User: The target is clathrin coat assembly protein ap19 from Vairimorpha.

Target sequence: MINKLLVFTENKETRIVRTYADTYTDDEIKEIILLEKDSNIIGDIIFKKFDDIYFCLVVKNENELYALGLINTLVETLNYKFPNLTDINFVYQFKEIYDIIDSMFVGGYVIQ

Starting nanobody: EVQLVESGGGLVQAGGSLRLSCVASGISLAGGRHAWYRQPPGNERDWVATIIDDKLAYADSVKGRFTVSRDNAKNTLYLQMNSLEPEDTATYYCWDQNKRIWGQGTLVTVSS

Here is the predicted structure of the unmutated complex.
Amino acid sequence: MINKLLVFTENKETRIVRTYADTYTDDEIKEIILLEKDSNIIGDIIFKKFDDIYFCLVVKNENELYALGLINTLVETLNYKFPNLTDINFVYQFKEIYDIIDSMFVGGYVIQ
Amino acid sequence: EVQLVESGGGLVQAGGSLRLSCVASGISLAGGRHAWYRQPPGNERDWVATIIDDKLAYADSVKGRFTVSRDNAKNTLYLQMNSLEPEDTATYYCWDQNKRIWGQGTLVTVSS
Repeated sequence: MINKLLVFTENKETRIVRTYADTYTDDEIKEIILLEKDSNIIGDIIFKKFDDIYFCLVVKNENELYALGLINTLVETLNYKFPNLTDINFVYQFKEIYDIIDSMFVGGYVIQ
Repeated sequence: EVQLVESGGGLVQAGGSLRLSCVASGISLAGGRHAWYRQPPGNERDWVATIIDDKLAYADSVKGRFTVSRDNAKNTLYLQMNSLEPEDTATYYCWDQNKRIWGQGTLVTVSS
């Protein structure tokens, strides 16, 4: 189950947030991730950096490699929709990005 | 029964220091995620600091002034607060992620 999806920049600016269940705050996640940039897993926090943008899933009772795969799938889907995906897409096309995210996750459940 | 009990709060002048304690019973603080939160009067609970195993993270508003530590022999989490400011006035809570429990809180009042 996914408790939270957070996408943020290296400068700690939030770009995308979906909270499906009570969990870590945005600021807490950002600070934890920025402490250990070489990891993809810190407890329930699963994350990966693409260019200057961090994609994070907070999970409950989920396989960590599966959660990393979900991040990869999301980024691949976004790159297909927005070739040369950059921060500009998150700033100006955030509504289309949320539509993609909401097609993948409903109430914290992954849609296959 | 699992309990977290905070103590060490009080009235202090700006620029002063306090050390808060969170004593656990029925649960070990030796691992996992434990955090300090605070609730300013009339406001929502804000994240302050987190310890995950041996990693420490702090909210930007307290970095350089607050230090979290853990004494496994005493099963106690500490928050050392230095250079206190009036905006640090709040009830401070400790949190255990595994049991999802809060302590009862300890009030810190910082006067100008």

All structures and binding outcomes here are computed predictions, not measurements.

Numbering each chain sequentially, what does the nanobody swap Ala35Arg, in CDR1, do to the interaction?

Expert: The starting design has no reliable pose to show what Ala35 touches. The swap is predicted to loosen the interaction. The pose stays uncertain, so contacts offer no explanation, and the start remains the incumbent.

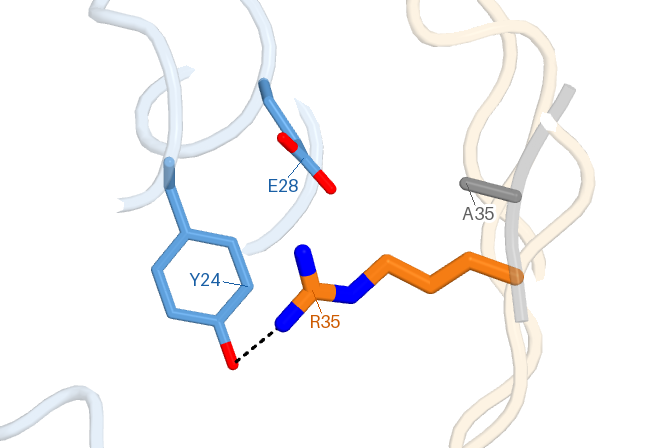
Ala35Arg near target Tyr24 and Glu28, with the old side chain gray, the new one orange and target residues blue. Each close-up shows one of several predicted models, with close polar atoms joined by dashes; a bond that most other predictions lack is treated as absent in the text.

User: Would Lys55Ile, in CDR2, be a gain or a loss?

Expert: Lys55 has no trustworthy contacts either. The swap is a predicted gain and gives the new incumbent. The nanobody now docks convincingly, with Ile55 against target loop residues Glu36 and Ile42. A branched hydrocarbon probably suits Ile42 and the carbon stem of Glu36 better than a flexible, charged lysine.

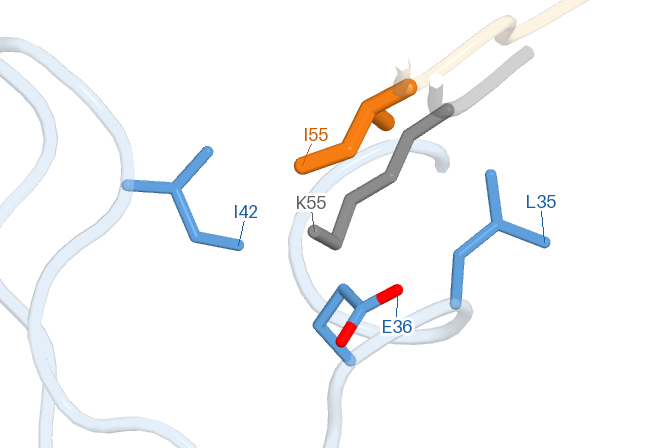
Lys55Ile with target Leu35, Glu36 and Ile42.

User: Any binding penalty from Arg33Asn with Thr50Asn? Arg33 in CDR1 packs and hydrogen-bonds with target Tyr24, and Thr50 in CDR2 does likewise with Glu28, on a target helix.

Expert: Yes, a large predicted penalty. No dependable pose survives. Two hydrogen-bonding residues change together, so either could be responsible.

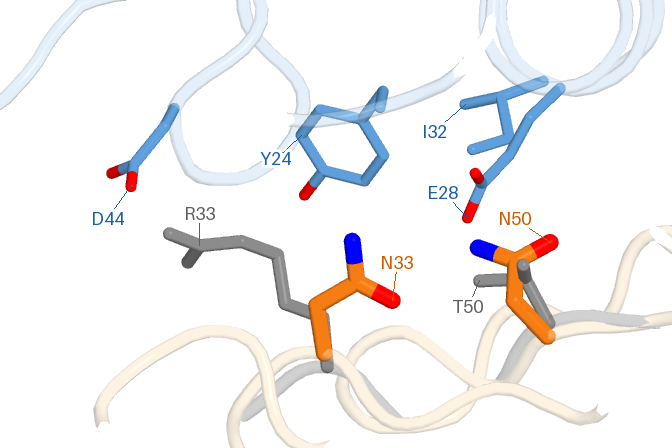
Arg33Asn and Thr50Asn laid onto the incumbent's pose, near target Tyr24 and Glu28.

User: Is Arg33Ile alone bad news, given Arg33's contacts with target Tyr24?

Expert: Yes, very bad news in the prediction, and the docking becomes uncertain. Isoleucine's side chain cannot hydrogen-bond, which suggests that grease alone does not satisfy Tyr24 from this position.

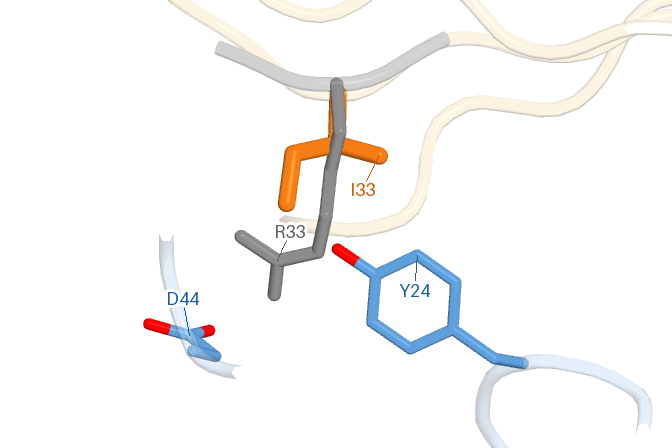
Arg33Ile laid onto the incumbent's pose, near target Tyr24 and Asp44.

User: What does Thr50Asn do by itself, replacing the threonine bonded to target Glu28?

Expert: It greatly loosens the modelled interaction, leaving no reliable pose. Asparagine can donate hydrogen bonds too, so the site probably depends on threonine's particular shape, with a hydroxyl and a methyl close to the backbone.

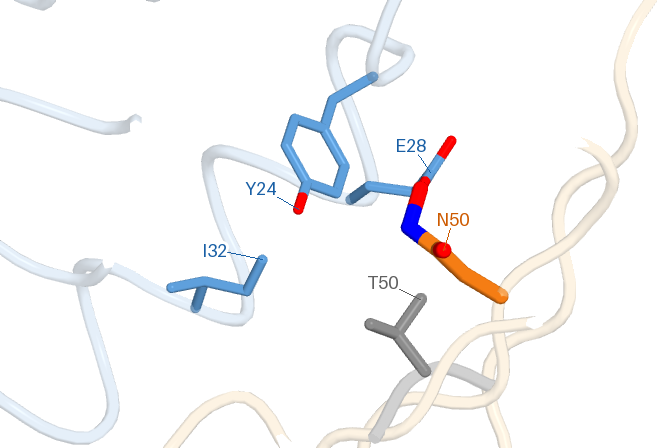
Thr50Asn with target Tyr24, Glu28 and Ile32.

User: Gain or loss for Ile55Lys with Gln97Asp? Ile55 rests on target Glu36 and Ile42, and Gln97 in CDR3 hydrogen-bonds to target Thr23.

Expert: A large predicted loss, with no settled pose. Restoring lysine undoes the earlier gain, and aspartate may be unwelcome near the target's acidic Asp22, but their effects cannot be separated.

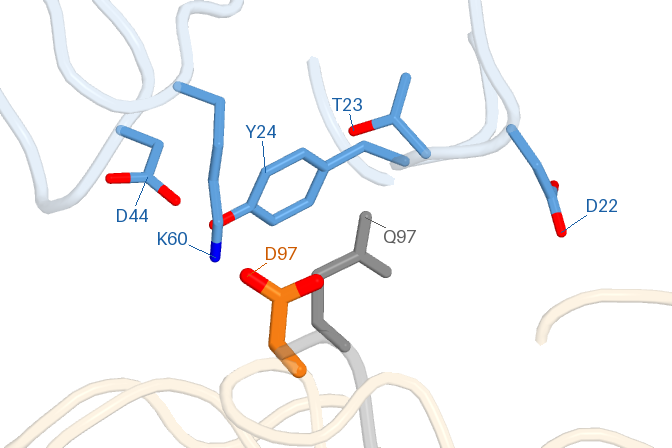
Gln97Asp with target Asp22, Thr23 and Tyr24.

User: Any penalty from Ile55Arg, at that same contact with target Glu36 and Ile42?

Expert: Yes, a heavy one is predicted, and the docking is unreliable. Arginine could in principle pair with Glu36, yet like lysine it fares worse than isoleucine. Hydrophobic packing seems to matter more here than opposite charge.

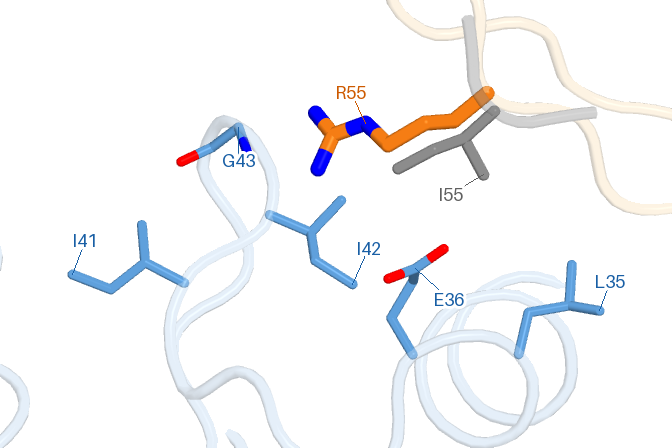
Ile55Arg laid onto the incumbent's pose, near target Glu36 and Ile42.

User: Is Arg33Asp with Ala57Glu bad news? Arg33 bonds to target Tyr24, while Ala57 in CDR2 grazes Glu31, Ile32 and Leu35 on the target helix.

Expert: Yes, binding is predicted to suffer badly, and no clear pose emerges. Both swaps bring negative charge toward an already acidic surface, so repulsion is plausible, though neither is tested alone.

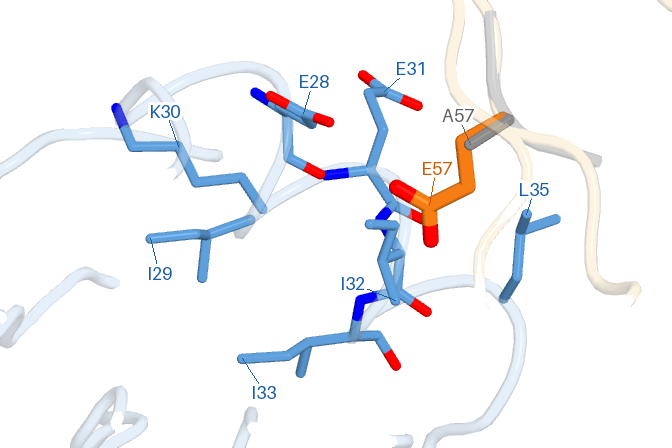
Ala57Glu laid onto the incumbent's pose, near target Glu31, Ile32 and Leu35.

User: What do Ala30Ser, Ile55Arg and Gln97Ser do together? Ala30 in CDR1 has no lasting contact, Ile55 meets target Glu36 and Ile42, and Gln97 bonds to target Thr23.

Expert: They loosen the predicted interaction and leave the pose in doubt. Ile55Arg is the likely suspect, since it hurts alone. Contacts do not explain why this combination suffers less.

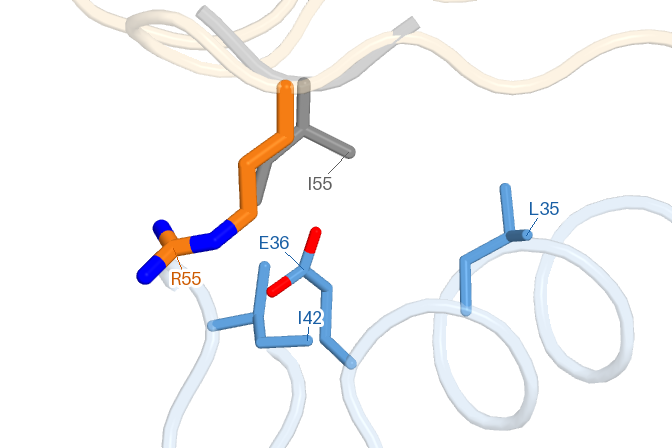
Ile55Arg with target Leu35, Glu36 and Ile42.

User: Would Ile52Val with Tyr58Phe, both in CDR2, be a gain or a loss? Ile52 brushes target Tyr24, Ile32 and Ile42, and Tyr58 just reaches target Glu31.

Expert: A large computed loss, without a credible pose. Such light contacts hardly explain it. Valine may underfill a hydrophobic patch, but that swap is not isolated.

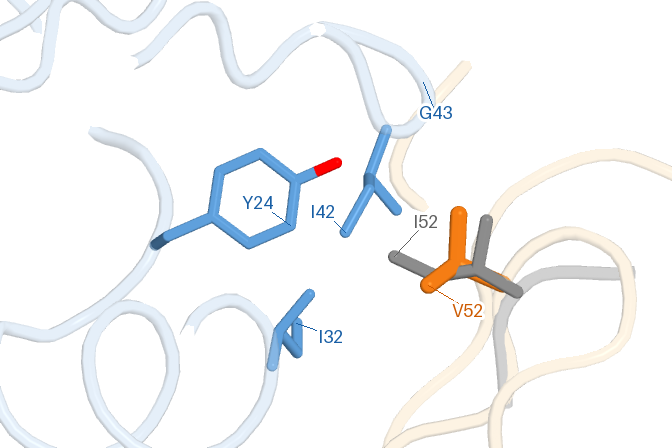
Ile52Val with target Tyr24, Ile32 and Ile42.

User: Any penalty from Arg33Trp with Tyr58Lys, replacing the bond to target Tyr24 and the faint touch on Glu31?

Expert: Yes, a severe predicted penalty, and again no firm pose. A rigid indole may fit poorly beside Tyr24, although the lysine could contribute.

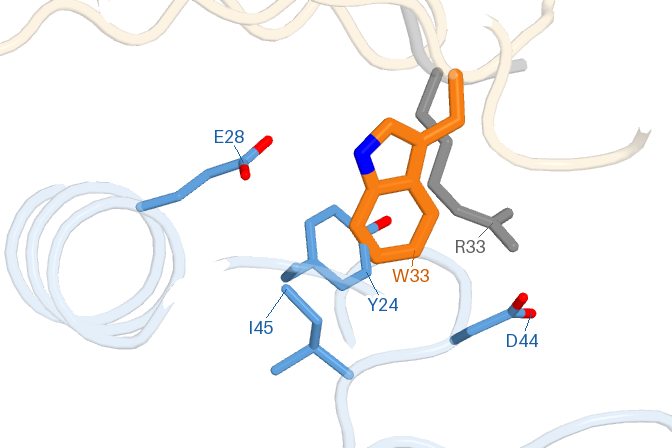
Arg33Trp laid onto the incumbent's pose, near target Tyr24 and Asp44.

User: Is Arg33Ser with Gln97Asn bad news? The old residues hydrogen-bond to target Tyr24 and Thr23, respectively.

Expert: No, it is good news in the prediction, and this becomes the incumbent. Ser33 and Asn97 both pack against and hydrogen-bond to Tyr24. Nanobody Ile52 and Ala57 now press on target Ile32, and nanobody Arg100 bonds to target Asn3. Shorter polar side chains may let the surfaces sit closer, though the credit belongs to the pair.

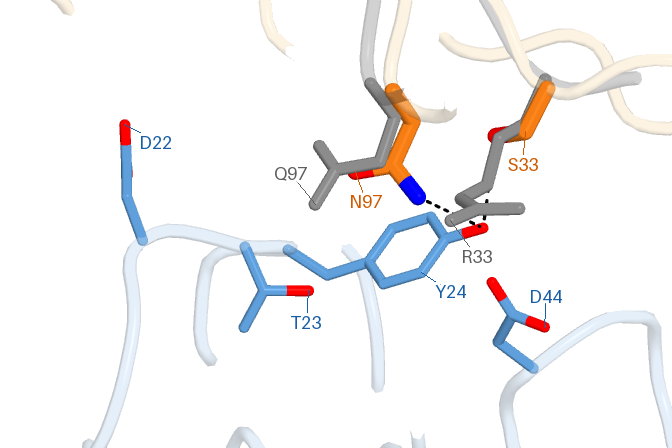
Arg33Ser and Gln97Asn with target Thr23 and Tyr24.

User: What does Ser33Tyr with Ala57Leu do? Ser33 bonds to target Tyr24, and Ala57 sits against target Glu31 and Ile32.

Expert: It sharply loosens the modelled interaction, and the docking becomes doubtful. Both swaps add bulk where small residues already reach the target, so crowding at either site is plausible.

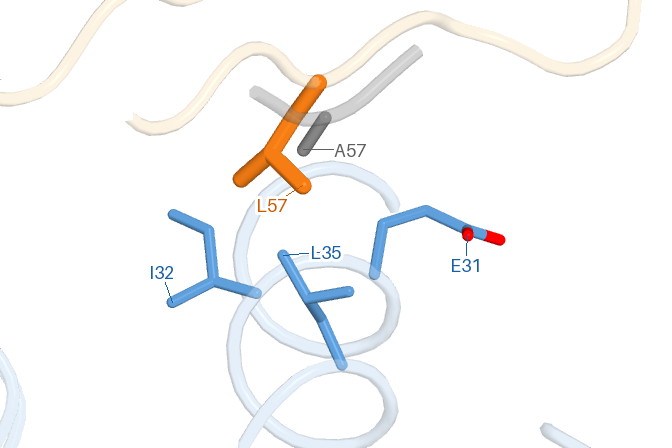
Ala57Leu with target Glu31, Ile32 and Leu35.

User: Gain or loss for Tyr58Phe with Arg100His? Tyr58 skims target Glu31. Arg100, in CDR3, hydrogen-bonds to target Asn3 and the Asp22 backbone, but lies near the target's similarly charged Lys60.

Expert: A predicted loss. Phe58 still skims Glu31, while His100 only brushes Asp22 and Lys60. Losing arginine's hydrogen bonds without gaining packing probably outweighs any relief from repulsion.

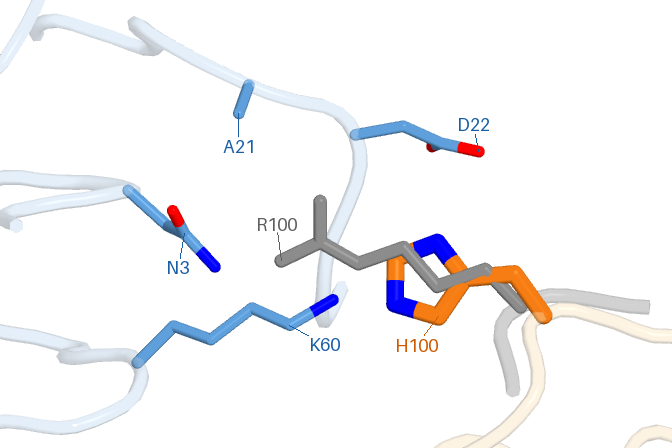
Arg100His with target Asn3, Asp22 and Lys60.

User: Any penalty from Leu56Ile, Trp95Arg and Arg100Tyr? Leu56 in CDR2 grazes target Leu35, Trp95 in CDR3 grazes target Asp22, and Arg100 bonds to Asn3 and Asp22 near Lys60.

Expert: None; it is a large predicted bonus, and all three swaps enter the incumbent. Arg95 forms a salt bridge with Asp22 and a hydrogen bond to the target's Thr23 backbone. Tyr100 lies against both residues and bonds to Thr23, while Ile56 still only grazes Leu35.

Nanobody Asn97 trades its hydrogen bond from target Tyr24 to Glu28, and Ile52 loses its packing against Tyr24. Moving positive charge away from Lys60 and toward Asp22 probably helps, but no swap is isolated.

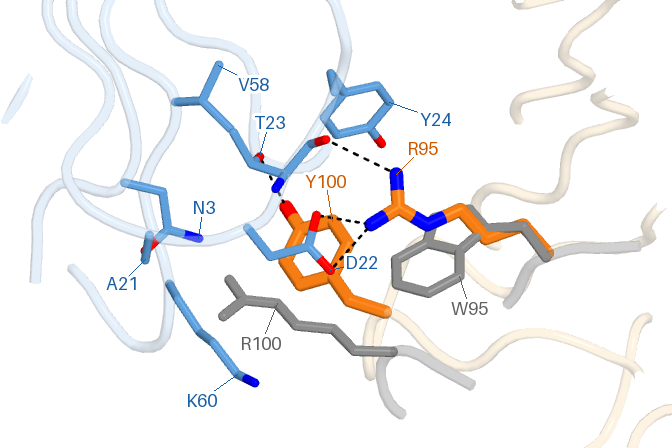
Trp95Arg and Arg100Tyr with target Asp22, Thr23 and Lys60.

User: Is Ala57His bad news, where alanine nestles against target Glu31 and Ile32?

Expert: Yes, very bad news for predicted binding. His57 packs against Ile32 and Leu35 instead. Nanobody Tyr37 gains packing with target Glu28, but Ile55 loses target Ile42. The ring probably wedges CDR2 out of position.

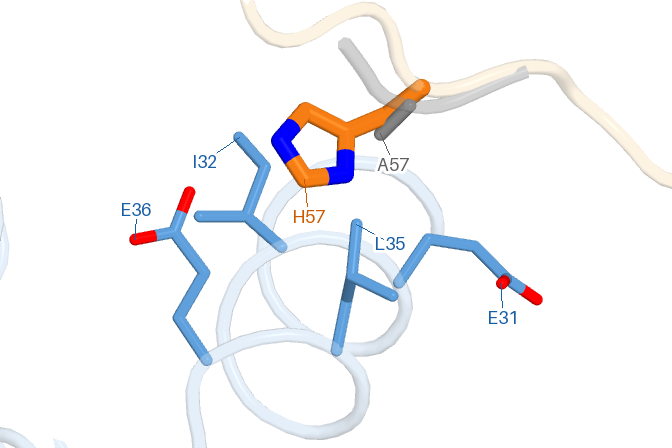
Ala57His with target Glu31, Ile32 and Leu35.

User: What do Tyr58Trp, Asn98Gln and Tyr100Phe do? Tyr58 brushes target Glu31, Asn98 in CDR3 brushes target Lys60, and Tyr100 covers Asp22 and Thr23, bonding to the latter.

Expert: They loosen the computed interaction. Trp58 stays marginal, and Gln98 makes no lasting contact. Phe100 packs along target Asp22 to Tyr24 but lacks the hydroxyl for bonding to Thr23. That may be the cost, although Ile55 also slips off target Ile42, and nanobody Lys63 moves away from the like-charged target Lys12.

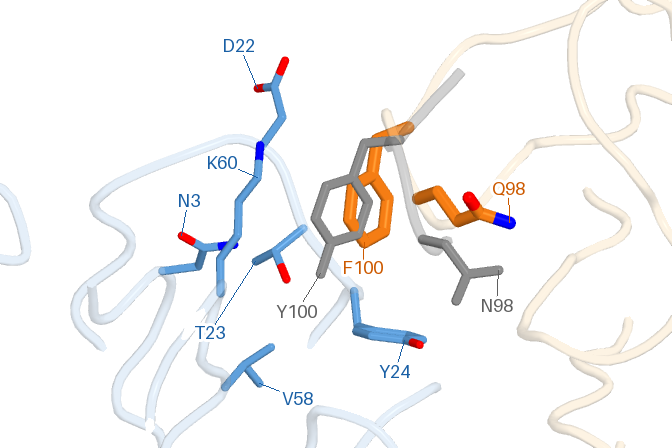
Asn98Gln and Tyr100Phe with target Asp22, Thr23, Tyr24 and Lys60.

User: Would Tyr58Arg be a gain or a loss, given tyrosine's slight contact with target Glu31?

Expert: Neither one in the prediction, so the incumbent stays. Arg58 hardly reaches Glu31 and forms no salt bridge. Nanobody Thr50 loses packing with target Ile32, without evident cost. Position 58 seems too peripheral for the charge to help.

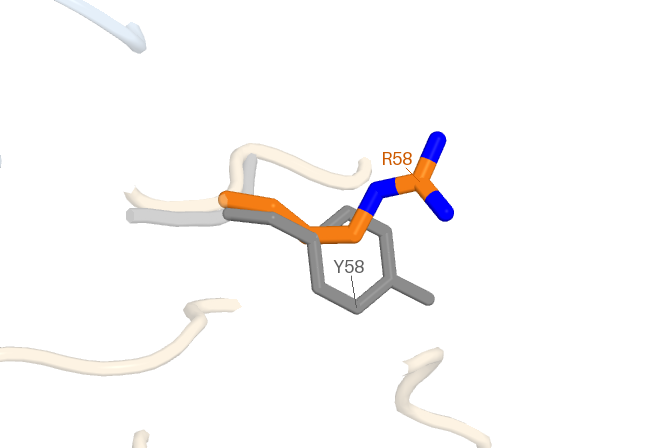
Tyr58Arg, with no target residue close enough to be drawn.

User: Any penalty from Ala57Gly, removing the methyl that meets target Glu31 and Ile32?

Expert: Yes, a predicted penalty, though milder than with histidine. Gly57 loses that packing and only grazes target Leu35. Alanine's methyl appears to fill a shallow space that glycine leaves empty and larger residues overfill.

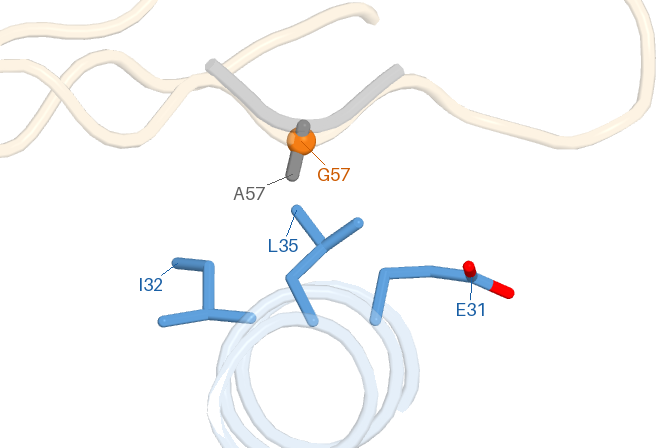
Ala57Gly with target Glu31, Ile32 and Leu35.

User: Which design is best overall?

Expert: The one carrying Arg33Ser, Lys55Ile, Leu56Ile, Trp95Arg, Gln97Asn and Arg100Tyr. It is predicted to bind far better than the start, with a confidently modelled interface.

Final sequence: EVQLVESGGGLVQAGGSLRLSCVASGISLAGGSHAWYRQPPGNERDWVATIIDDIIAYADSVKGRFTVSRDNAKNTLYLQMNSLEPEDTATYYCRDNNKYIWGQGTLVTVSS

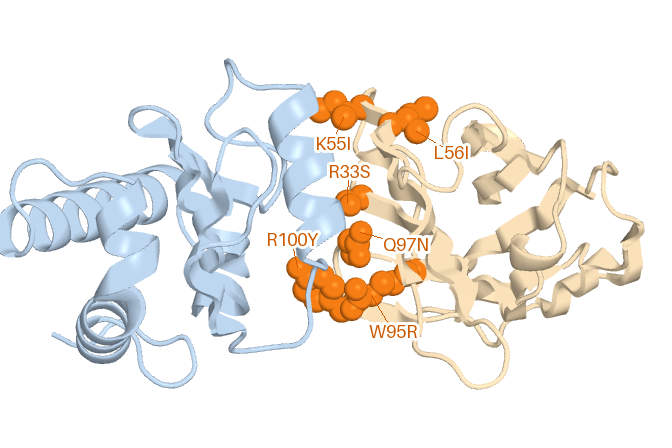
The final complex, with the target pale blue, the nanobody pale orange and side chains that differ from the start as orange spheres.

User: What does this target want from a binder?

Expert: At the target's Asp22 to Tyr24 loop, the predictions favor a positive charge at nanobody position 95 for Asp22, a hydrogen-bonding aromatic at 100 for Thr23, and short polar residues at 33 and 97 beside Tyr24. These choices arrive in groups, so their individual worth is uncertain.

Along the target helix, they favor threonine at 50 to hydrogen-bond with Glu28 and alanine at 57 against Glu31 and Ile32. Isoleucine at 52 covers target Ile32 and Ile42, and isoleucine at 55 covers Glu36 and Ile42. The framework adds contacts that no swap tests: Tyr37 bonds to target Glu28, Trp47 lies along the helix, and Lys63 forms a salt bridge with Glu31. Position 58 tolerates arginine.

The predictions argue against lysine or arginine at 55, asparagine at 50, isoleucine at 33, and anything larger or smaller than alanine at 57. Less directly, they discourage aromatic bulk at 33 and added negative charge facing this acidic surface.